# A minibinder on the helical face of ribosomal protein S2

The binder covers a largely helical surface of 30S ribosomal protein S2 from *Emiliania huxleyi*, where a hydrophobic patch lies between charged side chains, several of them arginines.

Target sequence: MATRAFLGYEQRVTHPANYRYLLGFLSGHAIIDPEKTLLSLRRVLSLLKKISFSGGKVLVVSTQPKLARLTRVIGEQSGHFYLARKWTPGLLSNWELSRRQVRKAIELDVQRALNFKGIEHMARPPDAIVLLDSTSLHGEPAAANIPVIGVVDTDGPARDVDYPIPANANSVRFYHTLANLLVRALKEGEALRATLGEYTSPAEGDLPAAAGHRR

Starting binder: MSRRSRSSFDFDLFDLLDDELFDRILEKFRSKVARSSGSGGSSPDDQMDILLDLIEEIMFLDDLRRRRRR

A model of the two together, with the target as the first chain:
Amino acid sequence: MATRAFLGYEQRVTHPANYRYLLGFLSGHAIIDPEKTLLSLRRVLSLLKKISFSGGKVLVVSTQPKLARLTRVIGEQSGHFYLARKWTPGLLSNWELSRRQVRKAIELDVQRALNFKGIEHMARPPDAIVLLDSTSLHGEPAAANIPVIGVVDTDGPARDVDYPIPANANSVRFYHTLANLLVRALKEGEALRATLGEYTSPAEGDLPAAAGHRR
Amino acid sequence: MSRRSRSSFDFDLFDLLDDELFDRILEKFRSKVARSSGSGGSSPDDQMDILLDLIEEIMFLDDLRRRRRR
């Protein structure tokens, strides 16, 4: 008689879409497979580099206070956007109103201006979202056809995430390594894009965002 | 002299994300995990730490190569 105690019927907190990232269960806890993490990191970093090379912009999102500084650092060091501490419902699904409300908040209230600093210059919806924790985005990115890259733990909200990075969401070390990789990928894409203007100058009147400026 | 276009002195940050680098990362990771198991077992947390050690080493080497280009 073989004992299969780790044949986990411990699905209570494990999201079914995350089973493919598991090594198994140990003492009732789901165990992330690091090879799956590595594969996901490669795919995600390649995607972010390509988005950045195409002139796209990324929005980095977290709601946990412990991630707020890291989220800001990623956005500021990469030259991309960020929201820390809370997701504003309706941001994408009601973009025009949200833009006016952000602009108004910045003009009227220094404290609200700090909360929206990371999207102050976001003139259009982002081309992708990097979700660092398990907050709900209320299906807004999917409705806007915006891909979501996200860290998923065994119990995370994988249904909002199109490109999951399976990892222990309590690992400060993992997040620090991830932040460095994200900034490197986005910066690499920006650098490659900058050289594009030197080698293949489009005719005047092409997309005004090609060099991030108007003539 | 027959030199490859990508000699050990030629470094491109883009190459860190290509198939050859990834295959080396994966091979190194599996080797380190196997050695750790032979030394008294390796917990799943140890395997994640081994992965992060490897990634940090690669980023460190990349920084050194960028500095040497200048």

The 70-residue binder lays its first helix against target P34, E35, L38 and R42. Its second helix runs from target I31 past T177 to R184, and its N-terminal loop reaches target L45 and K49. All structures and outcomes here are computed, and none of these binders has been made or assayed.

## The second helix

The first candidate, D62G/D63E, scores above the starting binder and becomes the working design. Both aspartates form salt bridges with target R184, whereas G62 has no stable partner and E63 only grazes the arginine. Binder L13 and L16 gain contact with target L45, so better packing elsewhere may outweigh the lost charge pairs. Neither mutation can be credited alone.

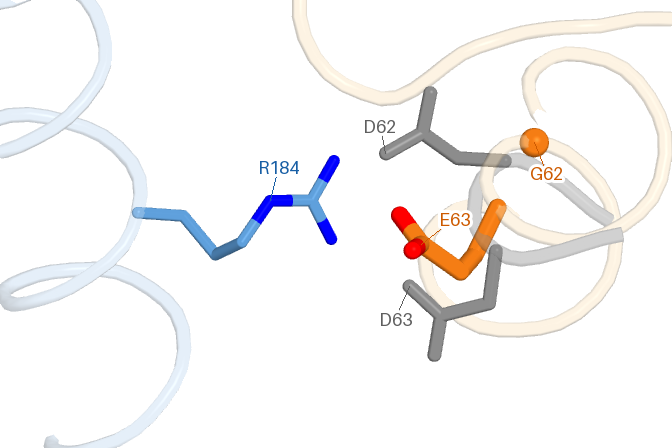
D62G and D63E beside target R184, with old side chains in gray, new ones in orange and target residues in blue. In every panel, a dashed line is a polar contact in that particular model; the text counts only contacts that most of the models share.

M48F/I55N scores far below the working design. Binder M48 rests on target P34 and T37, and I55 on target T177, but the mutant cannot be placed reliably. A rigid ring may crowd the first site, and a polar amide may suit the second poorly.

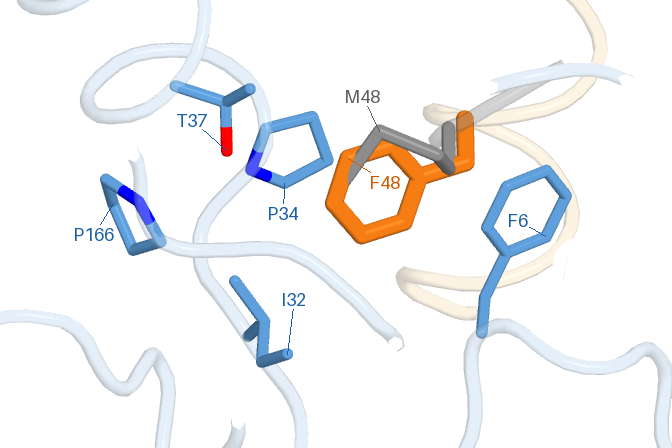
M48F among target F6, I32, P34 and T37.

L51H/E63D also lands far below. Binder L51 sits against target P34, T37 and L38, while E63 is marginal, and the mutant has no dependable binding geometry. Since D63 merely restores the starting residue, the likelier cause is a polar histidine in a mostly nonpolar site.

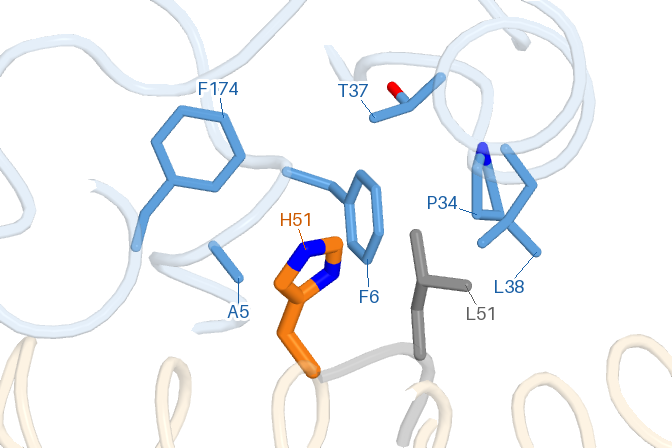
L51H with target P34, T37, L38 and F174.

## The loop and second helix around target R184

With F9R/F14I, the candidate scores above the working design, and both mutations are carried forward. In the binder's loop, F9 has no steady partner, while R9 brushes target N180 and R184. F14 lies on target L45, K49, A185 and E188, contacts that I14 gives up. Binder S8 now hydrogen-bonds to target K187, D10 pairs with target R184, and F11 meets target N180. The gain may come from this rearrangement more than from either new side chain's own contacts.

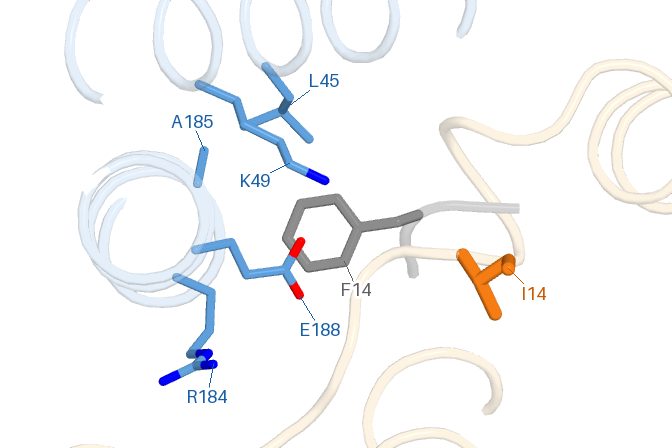
F14I near target L45, K49, A185 and E188.

D10V/M59F falls below this new working design. Valine cannot keep the loop's salt bridge to target R184 and settles on target F53 as the binder shifts. On the second helix, F59 keeps methionine's contact with target L181 and adds R184, but binder F11 leaves target N180 and L181. The two rings may compete for that surface.

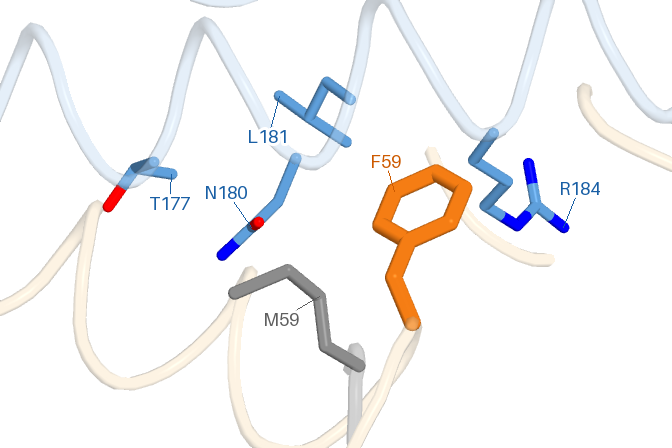
M59F facing target T177, N180, L181 and R184.

The score for P44T/E63D is far below that of the working design. At the start of the second helix, proline touches target L26 and I31, whereas threonine touches I31 and I32. Binder D63, unlike E63, bridges to target R184, and the loop loses its links to target K187, R184 and N180. Competition for the arginine is plausible, as is a cost from losing proline's rigidity.

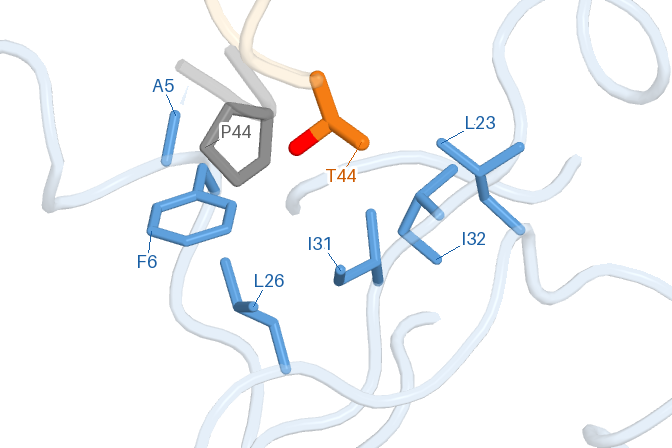
P44T beside target L23, L26, I31 and I32.

## The loop from target R42 to Q77

L17E/R24L scores below the working design. Binder L17 rests on target L45 and S46, with a backbone hydrogen bond to target R42. E17 keeps none of this, and the binder moves. Position 24 in the first helix has no lasting contact either way, which suggests that the cost lies in charging a hydrophobic anchor.

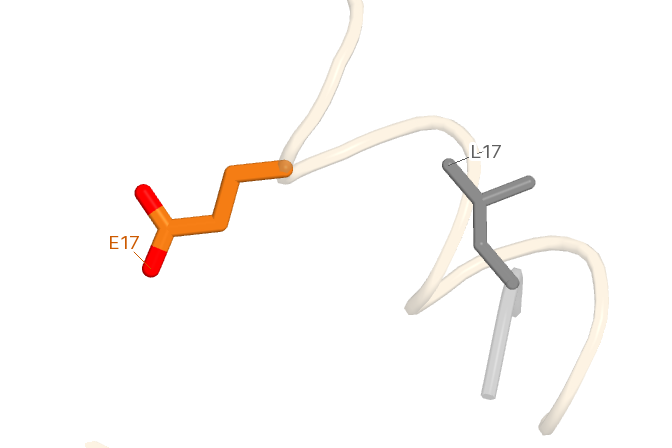
L17E, with the old binder overlaid on the new pose and no target residue near enough to draw.

D10V/D19N comes out about level, and the working design stays. Binder V10 again trades target R184 for F53, while N19 in the first helix only skims target R42, the aspartate's former partner. In the shifted pose, binder F11 finds target K50 and F53. New packing may compensate, so neither salt bridge appears indispensable.

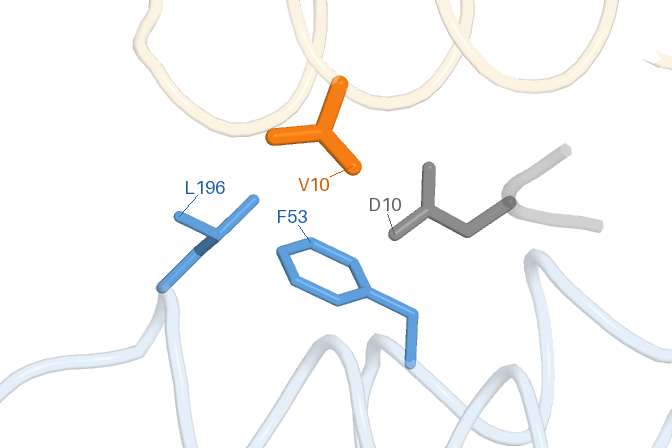
D10V near target F53 and L196, with the old binder overlaid on the new pose.

R6Q/M59F drops far below the working design. In the loop, Q6 loses arginine's faint contact with target Q77. Binder F59 spreads from target L181 onto N180 and R184, while S8, D10 and F11 lose the links they gained earlier. This again suggests that F59 displaces the loop, although M59F is never tried alone.

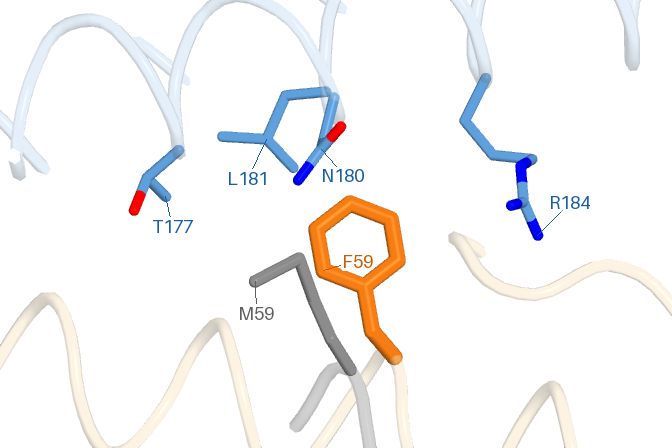
M59F against target T177, N180, L181 and R184.

L16R/L17F scores below the working design. Both loop leucines make backbone hydrogen bonds to target R42, and L17 also covers target L45 and S46. Neither replacement holds a contact, and the loop moves toward target F53. Added charge or bulk may keep this stretch from seating.

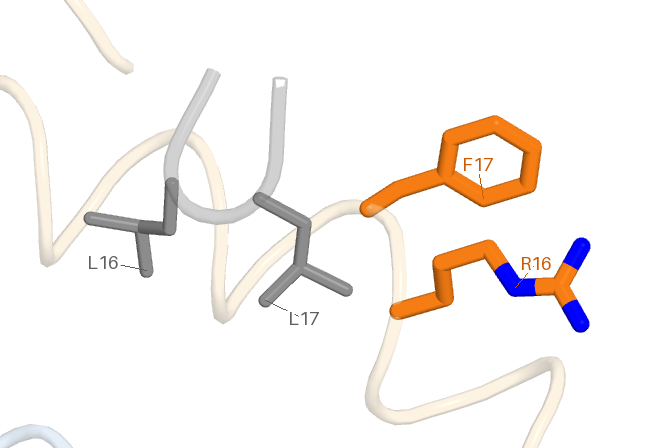
L16R and L17F, with the old binder overlaid on the new pose and no target residue within drawing range.

## The helical core

D12H/L52Q ends up far below the working design. Binder D12 in the loop hardly reaches target E188, but L52 nestles against target R173, F174 and T177. The mutant's placement is too uncertain to show new contacts. A polar amide replacing the core leucine is the more probable cause.

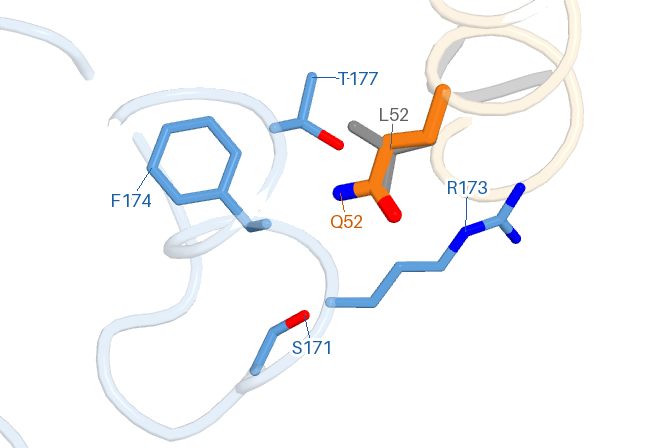
L52Q among target S171, R173, F174 and T177.

R30N/L51V likewise scores far below, and yields no trustworthy complex. Asparagine lacks the charge that pairs binder R30 with target E35. Valine is shorter than leucine and less favorable in a helix, so it may underfill the site at target P34, T37 and L38. Either mutation could be responsible.

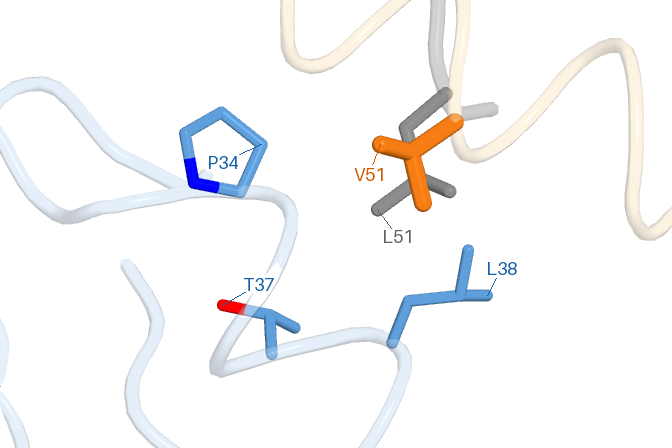
L51V beside target P34, T37 and L38.

## The loop's leucines

S7T/L17Q gives a score far below the working design's. Binder T7 loses serine's slight contact with target Q77, and Q17 releases target R42, L45 and S46 as the pose changes. Glutamate, phenylalanine and glutamine all lose these contacts, suggesting that leucine's shape matters along with its hydrophobicity, though each comes with another mutation.

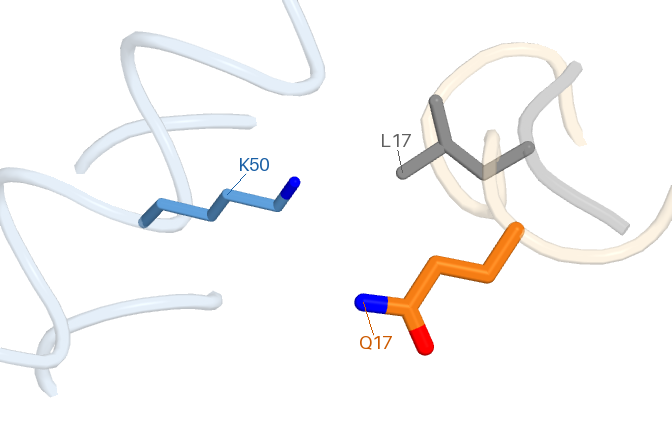
L17Q near target K50, with the old binder overlaid on the new pose.

L13A/P44Q sits far below the working design too. Binder L13 lies across target R184, A185 and E188, with a backbone hydrogen bond to E188, while the smaller alanine keeps only the packing on E188. Q44 exchanges proline's contacts with target L26 and I31 for I32. The binder shifts, possibly because both sites lose nonpolar surface.

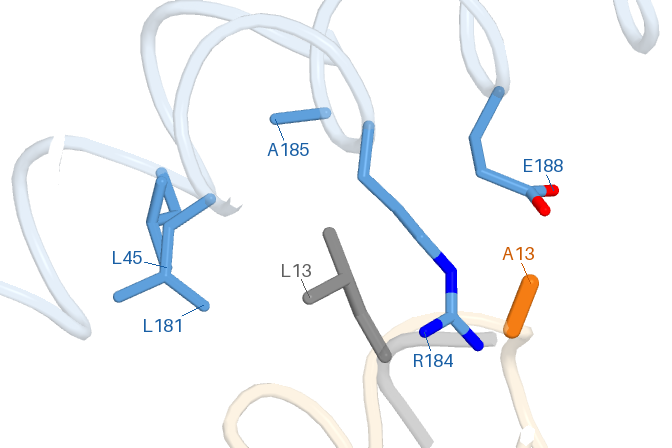
L13A with target L45, R184, A185 and E188.

## The edge at target P34 and E35

R30E/Q47N scores far below the working design. Binder R30 pairs with target E35 and Q47 leans on target P34, but no reliable arrangement emerges for the mutant. Repulsion between glutamates is a reasonable explanation, and the shorter asparagine may contribute.

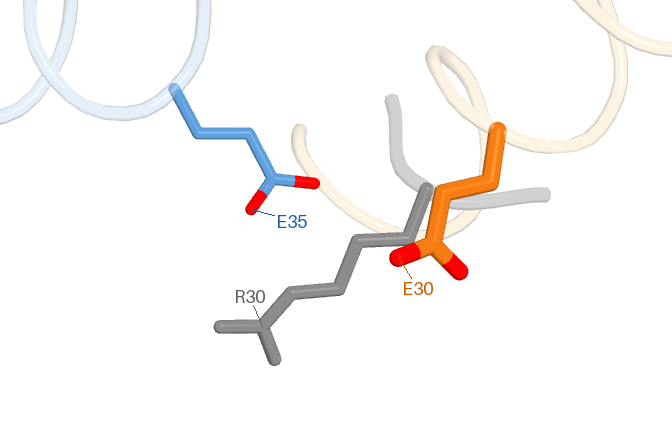
R30E opposite target E35.

## The whole interface

The best design carries F9R/F14I/D62G/D63E. It scores far above the starting binder, and its interface is predicted with confidence.

Final sequence: MSRRSRSSRDFDLIDLLDDELFDRILEKFRSKVARSSGSGGSSPDDQMDILLDLIEEIMFLGELRRRRRR

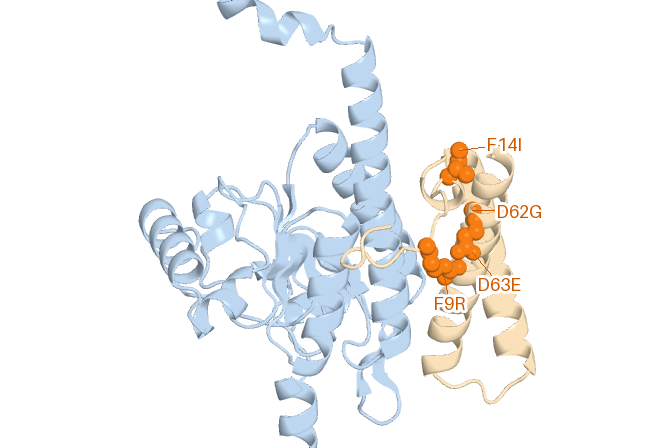
The final complex, with the target in pale blue, the binder in pale orange and side chains that differ from the start as orange spheres.

The predictions favor a hydrophobic helical core, with binder L51 on target P34, T37 and L38, L52 on target F174 and T177, and I55 and M59 on target L181. Binder P44 covers target L26 and I31, while F22 and F29, never varied, lie on target L38. Around this core, binder R30 complements target E35, and the untested D49 and D53 pair with target R173.

In the loop, the predictions favor leucines at 13 and 17, with room for S8, D10 and F11 around target N180, R184 and K187. Salt bridges from binder positions 10, 19, 62 and 63 appear negotiable. The models argue against polar residues at 17, 51, 52 or 55, smaller ones at 13 or 51, phenylalanine at 17, 48 or 59, and replacing P44 or R30. Because every candidate changes two residues, each single-position preference remains an inference.